Minibinder design against a gammaproteobacterial acyl-CoA thioester hydrolase

Target, an acyl-CoA thioester hydrolase from Gammaproteobacteria: MQNPIHQYDFRVYYEDTDAGGIVYYANYLKFLERARTEWLRSFGIEQHGLLEQNIGFVVKRVEMDYIAAAKFDDVLHVNTQIIELKRASMLFKQQIINSNNISLVSAQIRVACVDLKKMKPIAIPAFILGEISSVI

Starting minibinder, 82 residues: HEEPARARARLREFFEEFAEAVRAARARPGRFRQRIDIVLHDDHVEIDVEIRDPGSDDPADVVFFSIRLDREEFLAFLAELQ

Predicted structure:
Amino acid sequence: MQNPIHQYDFRVYYEDTDAGGIVYYANYLKFLERARTEWLRSFGIEQHGLLEQNIGFVVKRVEMDYIAAAKFDDVLHVNTQIIELKRASMLFKQQIINSNNISLVSAQIRVACVDLKKMKPIAIPAFILGEISSVI
Amino acid sequence: HEEPARARARLREFFEEFAEAVRAARARPGRFRQRIDIVLHDDHVEIDVEIRDPGSDDPADVVFFSIRLDREEFLAFLAELQ
Repeated sequence: MQNPIHQYDFRVYYEDTDAGGIVYYANYLKFLERARTEWLRSFGIEQHGLLEQNIGFVVKRVEMDYIAAAKFDDVLHVNTQIIELKRASMLFKQQIINSNNISLVSAQIRVACVDLKKMKPIAIPAFILGEISSVI
Repeated sequence: HEEPARARARLREFFEEFAEAVRAARARPGRFRQRIDIVLHDDHVEIDVEIRDPGSDDPADVVFFSIRLDREEFLAFLAELQ
């Protein structure tokens, strides 16, 4: 049984691309991060409120396959699925697909919940863990 | 957003190495895989980056680099990513 897949859609603008109209590779990490932010928001969880409490979700590990390039004016679909929920971390499977249903990027990303003041992993707050557990 | 001059210099070095590794991978035909590990220690943070062709077994085809950041440098790094 698969966990729900969240979709975040956006258009590639010129500022995202090099002179040839090809998306800079570093921007794919930003697209994936935005999708995870919107995934959290879909549970009513706002990261800015967590940051005020010195709680952040910090990337611990990225494994990303670059399959094909995205181009200026493409509409991209970023799919986000949680595939592992631990007490202090989450493992995401994310994919970027263009409007022709061609896979461009495939990634697995582990984020850890961190006390940003102490710079140490901490348990995911219970209210967040409860929201996520209720739908997976 | 304010960073010490040392933190900015080390971040610039890291981003330049990262950008060069991505450019090298982009020049190769086909797919490539990127792995990033961020390891928290008591008094520093290590960031390890590996870029490889998943279809190649040749160790010479693997680009690996790492940077060591103190706590303030890492916080500045996190702010740069957001």

The site centered on a target strand running from Val58 to Tyr66, which paired backbone to backbone with the binder's first strand. It offered both hydrophobic side chains (Val59, Val62, Met64, Tyr66) and charged ones (Arg61, Glu63, Asp65). Nearby lay a target helix bearing Tyr25, Ala26 and Leu29, approached by the binder's first helix, and a patch around target Val58 and Met119, covered by the binder's second helix.

All structures and outcomes here came from computer predictions evaluated at the interface, and none was measured. Each design was compared with the parent sequence, meaning the best one up to that point, and its swaps were carried forward only if it improved on that parent.

1. Ala19Asp was favored by the calculation and gave the new parent sequence. Ala19, in the binder's first helix, had made no lasting contact. The aspartate lay against target Tyr24 and hydrogen bonded to the backbone of target Tyr25 and Ala26. Backbone NH groups at the start of a helix often lack partners, so a short carboxylate capping them was a likely source of the gain.

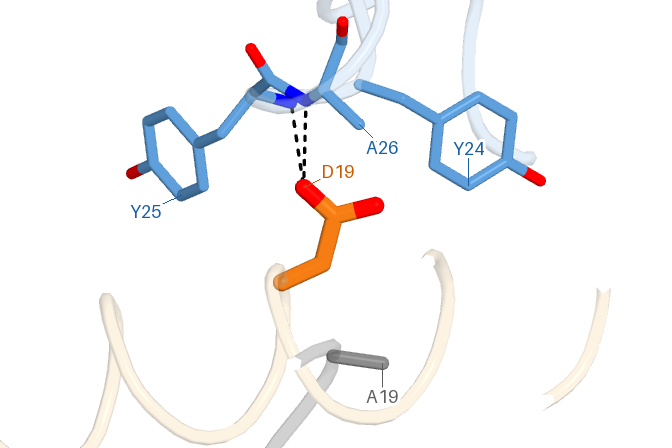
Ala19Asp with target Tyr24, Tyr25 and Ala26, showing the old side chain in gray, the new one in orange and the target's residues in blue. These views use one predicted model apiece and draw its polar contacts as dashes; the text goes by what most predictions agree on, which may be fewer bonds.

2. Phe32Ile with Val39Asp brought a predicted gain, and both first-strand swaps were kept. Ile32 retained the backbone hydrogen bond and packing with target Tyr66, but gave up the ring's contacts with target Tyr25 and Met64. Asp39 just reached target Lys60, whereas valine had had no steady partner. The preference of beta-branched isoleucine for strands may have helped, as may an acid near a lysine, but the effects were not separated.

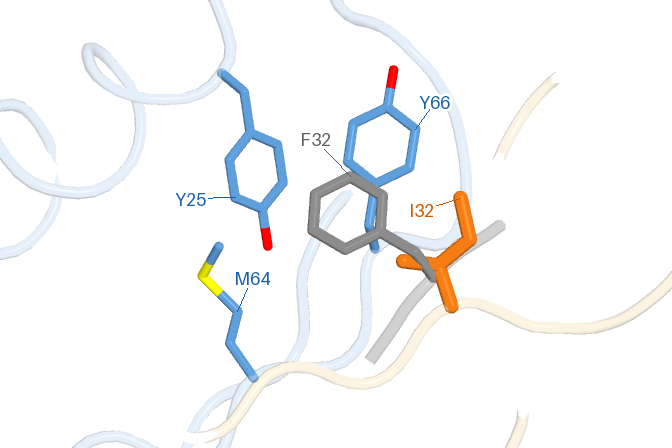
Phe32Ile beside target Tyr25, Met64 and Tyr66.

3. The calculation favored Ile38Val with Gln82Arg, and both entered the parent sequence. In the first strand, Val38 preserved the contact with target Val59 and the backbone pairing with Lys60, and now also rested against Lys60. At the binder's C terminus, arginine only grazed target Glu33, Arg34 and Leu51, as glutamine had, along with Lys30. Binder Leu81 also gained contact with target Leu29. These modest changes did not reveal which swap mattered.

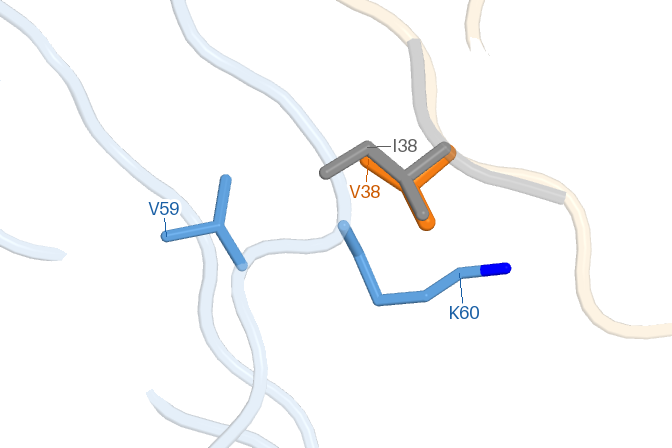
Ile38Val alongside target Val59 and Lys60.

4. Phe15Leu with Val22Trp, both in the first helix, produced a predicted loss. Leucine hardly reached target Ala26, which Phe15 had covered. Tryptophan met target Tyr25 and Tyr66 just as valine had, so its bulk found no new partner, and binder Leu78 lost contact with target Val58. Either a gap at position 15 or crowding at 22 could have been responsible.

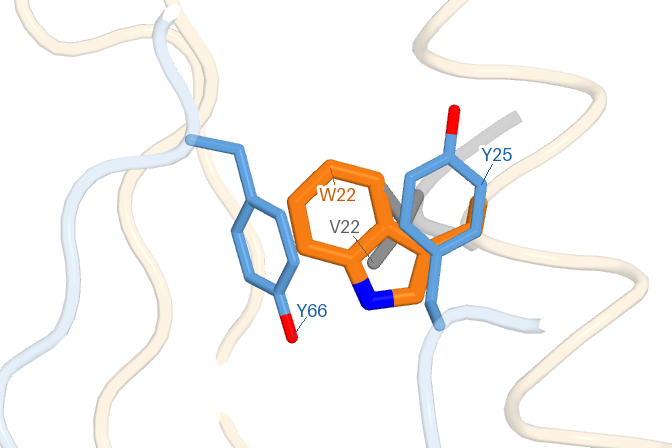
Val22Trp with target Tyr25 and Tyr66.

5. Ile32Glu with Leu75Phe was strongly disfavored by the calculation. Glu32 still paired with and lay against target Tyr66, and Phe75 in the second helix still met target Leu116, although binder Val22 lost its contact with Tyr66. The contacts did little to explain so large a drop. A charge beside an aromatic ring, loss of beta branching, or an oversized residue at 75 were possible causes.

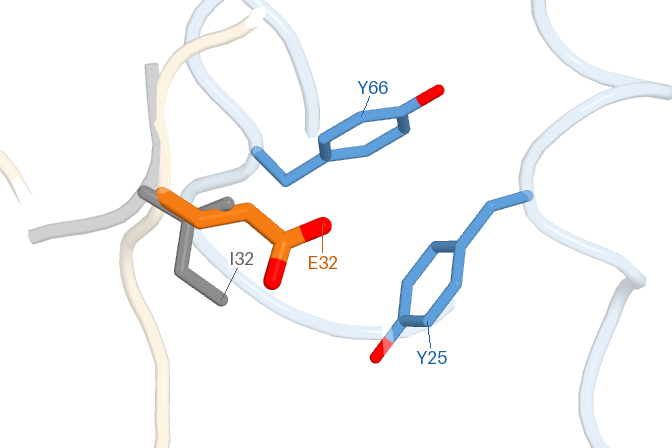
Ile32Glu near target Tyr25 and Tyr66.

6. Gln34Met with Ile36Met yielded a predicted gain, and this design became the parent sequence. Both first-strand positions kept their backbone pairing. Met34 gave up glutamine's hydrogen bond to target Tyr66 but stayed against the ring and added packing with target Leu29, Val62 and Met64. Met36 touched target Leu29 and Val62, as isoleucine had. Flexible nonpolar chains probably filled this hydrophobic surface better. The contacts changed more at 34, but neither swap was tested alone.

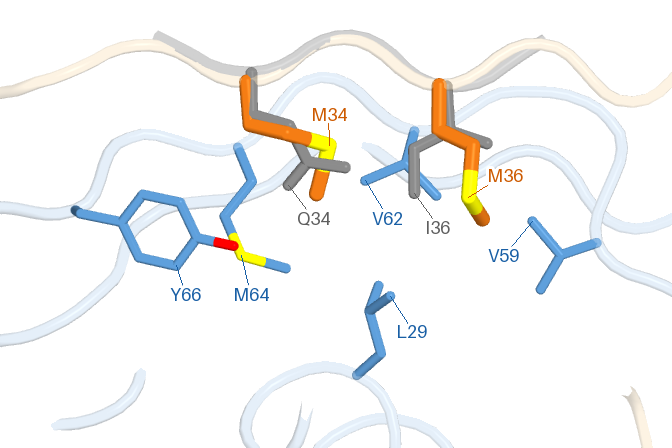
Gln34Met and Ile36Met among target Leu29, Val59, Val62, Met64 and Tyr66.

7. Val22Ala with Leu78Gln led to a large predicted loss. Alanine still touched target Tyr25 but no longer reached Tyr66. Gln78, in the second helix, remained against target Val58, placing a polar amide where leucine had offered hydrocarbon. The pair plausibly weakened the hydrophobic cover supplied by both binder helices at once.

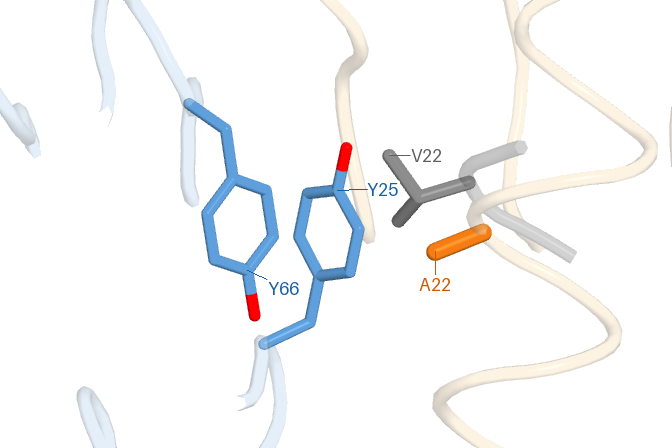
Val22Ala facing target Tyr25 and Tyr66.

8. Leu75Val with Leu78Gln was disfavored by the calculation. The shorter Val75 lost hold of target Leu116, Gln78 again sat against target Val58, and binder Met34 slipped off target Tyr66. Both designs containing Gln78 fared poorly, consistent with Val58 preferring a nonpolar neighbor, though each also had another swap that removed a contact.

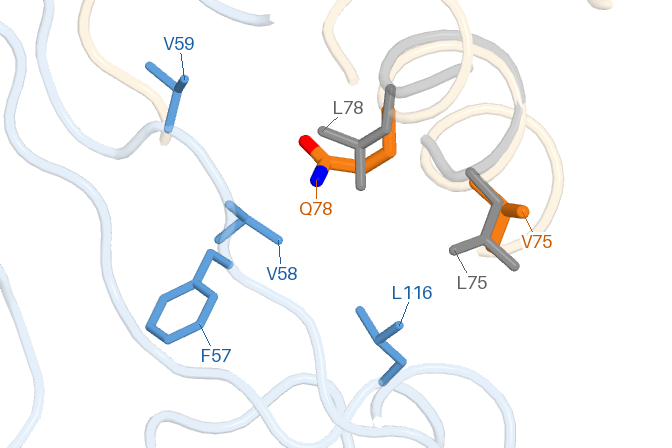
Leu78Gln and Leu75Val with target Phe57, Val58, Val59 and Leu116.

9. Leu81Arg, made alone, resulted in a predicted loss. Near the end of the second helix, leucine had nestled against target Leu29, whereas arginine only skimmed target Leu29, Lys30 and Glu33. It formed no salt bridge with that glutamate, so the swap appeared to surrender hydrophobic packing without gaining a firm partner for its charge.

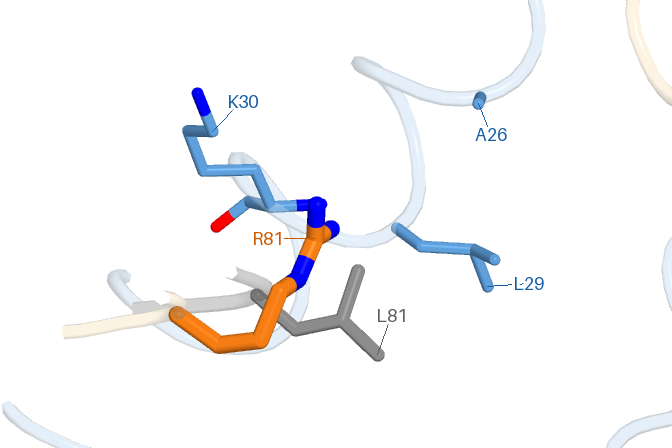
Leu81Arg near target Ala26, Leu29 and Lys30.

10. The calculation disfavored Phe18Leu with Met36Arg. Leu18, in the first helix, kept the contact with target Ala26, and Arg36 kept the pairing and packing with target Val62, but both positions lost target Leu29. As in design 9, reduced cover of that leucine seemed costly. Bringing a charge into hydrophobic surroundings may have added to the penalty.

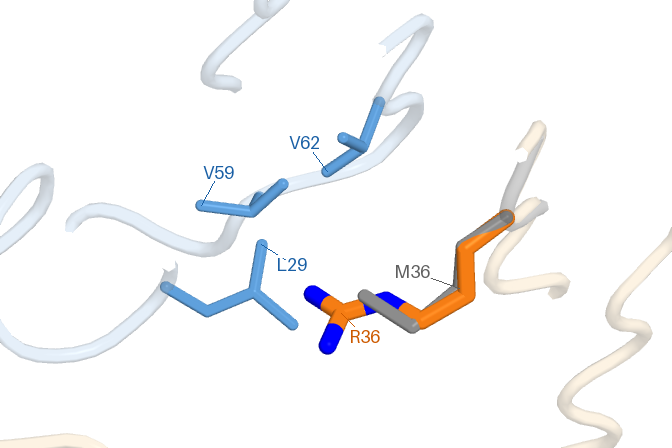
Met36Arg with target Leu29, Val59 and Val62.

11. Arg33Ile left the prediction essentially unchanged, so the parent sequence stood. This first-strand position exchanged a salt bridge with target Asp65 for packing against target Glu63 and Asp65. Either the salt bridge contributed little, as is common for exposed ion pairs, or isoleucine's packing and strand preference made up for it.

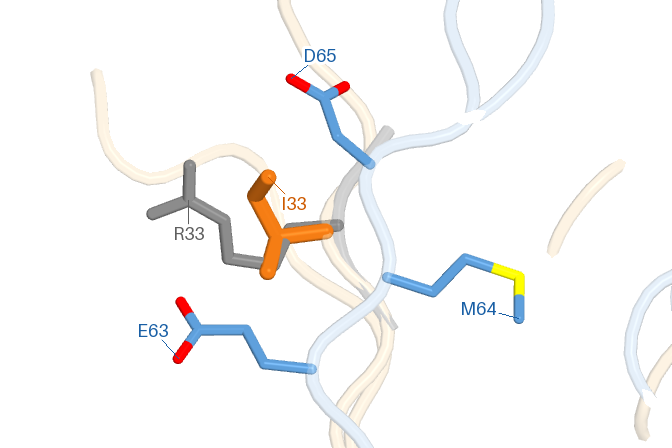
Ile in place of binder Arg33 (Arg33Ile), beside target Glu63, Met64 and Asp65.

12. Ile32Thr with Val45Pro came out about level with the parent sequence in the calculation and was not kept. Threonine maintained the backbone bond and packing with target Tyr66, suggesting that a small polar group was acceptable on a beta-branched side chain. In the binder's second strand, Pro45 settled against target Met119, which valine had only brushed. Proline usually disturbs strands, so opposing effects may have cancelled.

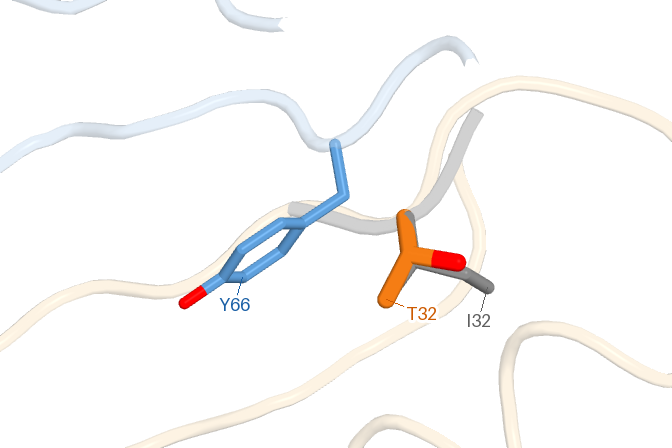
Ile32Thr next to target Tyr66.

13. Phe18Met with Asp42Gly gave neither a predicted gain nor a loss. Met18 preserved phenylalanine's contacts with target Ala26 and Leu29, unlike the leucine in design 10, which suggested that reach mattered more than an aromatic ring. Binder loop position 42 stayed peripheral, trading a glancing contact with target Lys120 for similarly faint ones with Lys118 and Met119.

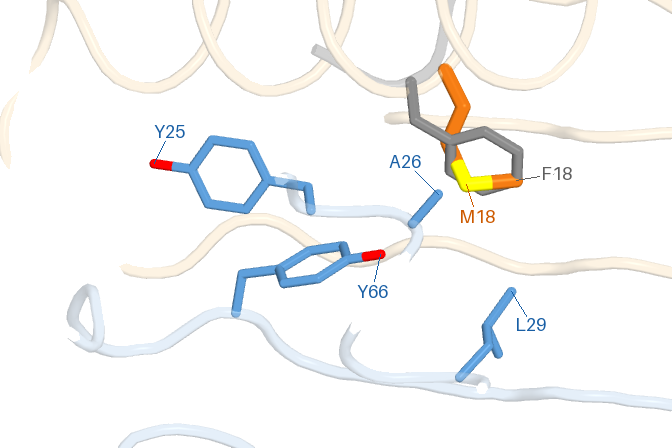
Phe18Met with target Tyr25, Ala26, Leu29 and Tyr66.

14. Leu40Phe with Phe74Glu was a predicted loss. In the first strand, Phe40 kept target Met119 but shifted from target Val114 to Val58. In the second helix, Glu74 also kept Met119 but lost Val58, and binder Arg71 lost its hydrogen bond to the backbone of target Leu116. A carboxylate probably suited this nonpolar patch poorly, although the larger ring at 40 could also have disturbed the fit.

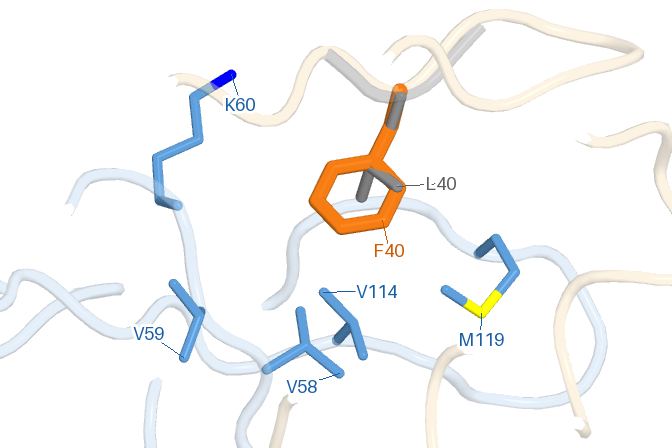
Leu40Phe among target Val58, Val59, Lys60, Val114 and Met119.

15. Leu40Val made no appreciable difference to the calculation, and leucine was retained. Valine stayed in touch with target Met119 but fell short of Val114, with no changes elsewhere. The contact with Val114 therefore looked dispensable.

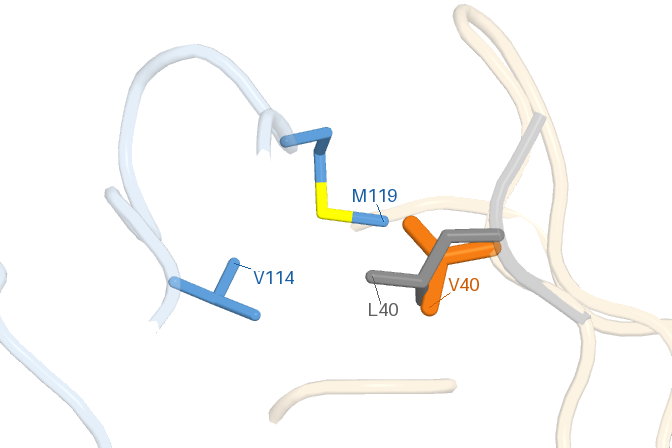
Leu40Val beside target Val114 and Met119.

16. Ile32Leu with Val38Met incurred a large predicted loss. Leu32 held the same contacts with target Tyr66 as isoleucine. Met38 kept its backbone bonds and its contact with target Val59, but no longer leaned on target Lys60. Binder Val22 and Met34 both lost target Tyr66. Each swap removed a beta-branched residue from the pairing strand, which may have made it less well ordered, though the damage could not be assigned to either.

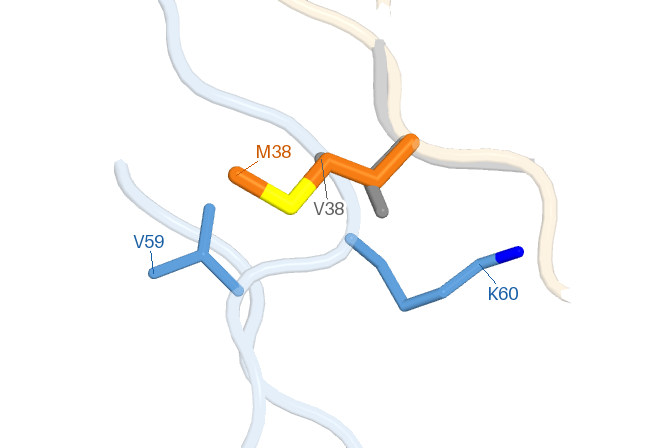
Val38Met alongside target Val59 and Lys60.

17. Val22Ala with Arg82Asn was disfavored by the calculation. Ala22 again kept target Tyr25 and lost Tyr66. Asn82 lacked the parent's backbone hydrogen bond to target Arg34 and made only faint contact with target Glu33, Thr37, Gln47 and Leu51. Binder Met34 and Leu81 also parted from target Tyr66 and Leu29, respectively. Together with design 7, this hinted that alanine was too small at 22, although it was never tested alone.

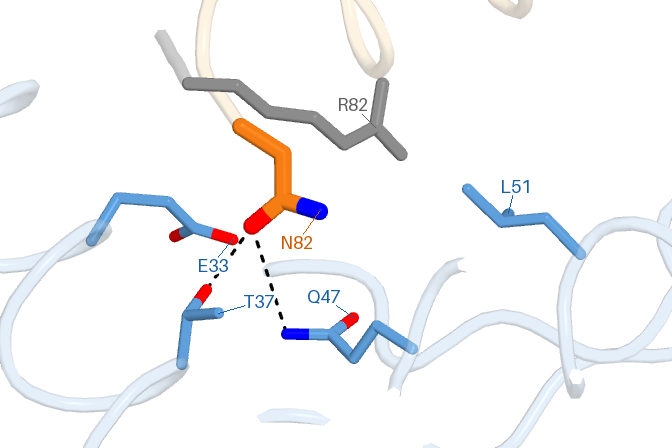
Arg82Asn with target Glu33, Thr37, Gln47 and Leu51.

The best sequence overall was design 6, which carried Ala19Asp, Phe32Ile, Gln34Met, Ile36Met, Ile38Val, Val39Asp and Gln82Arg. It showed a large predicted gain over the start, and its interface was modelled with confidence.

Final minibinder: HEEPARARARLREFFEEFDEAVRAARARPGRIRMRMDVDLHDDHVEIDVEIRDPGSDDPADVVFFSIRLDREEFLAFLAELR

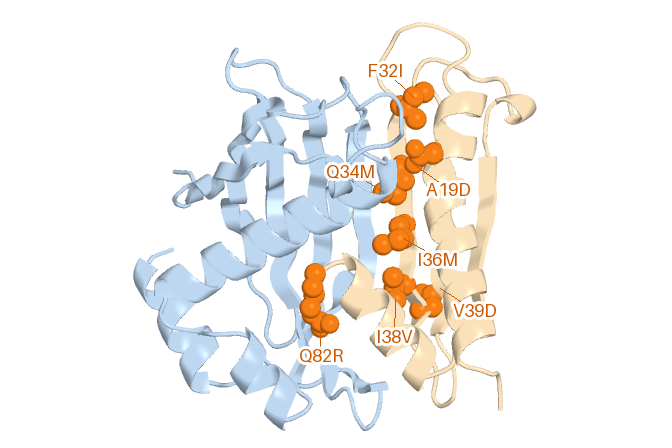
The whole final complex, with the target in pale blue, the binder in pale orange and the side chains that differ from the start as orange spheres.

The predictions favored a binder whose positions 32, 34, 36 and 38 paired with the backbone of target Tyr66, Met64, Val62 and Lys60. The best combination had beta-branched residues at the ends, Ile32 and Val38, and methionines between them reaching target Leu29 and Val62. Backbone pairing persisted even in strongly disfavored designs, so it was not sufficient by itself. Binder Asp19, hydrogen bonded to the start of the target helix, was the only gain traced to a single swap.

Around that strand, the predictions favored nonpolar side chains of suitable reach. On the binder these were Phe or Met at 18 and Leu at 81 against target Leu29, Val at 22 against target Tyr25 and Tyr66, and Phe at 15 against target Ala26. Binder Phe74, Leu75 and Leu78 covered the target patch of Val58, Leu116 and Met119. Binder position 33 accepted Arg or Ile, and 40 accepted Leu or Val.

The calculation argued against charge at binder positions 32, 36, 74 and 81, a polar amide at 78, loss of beta branching at 32 and 38, and smaller or much larger residues at 22 and 75. Of these cautions, only Leu81Arg was isolated, and the rest were inferred from paired swaps.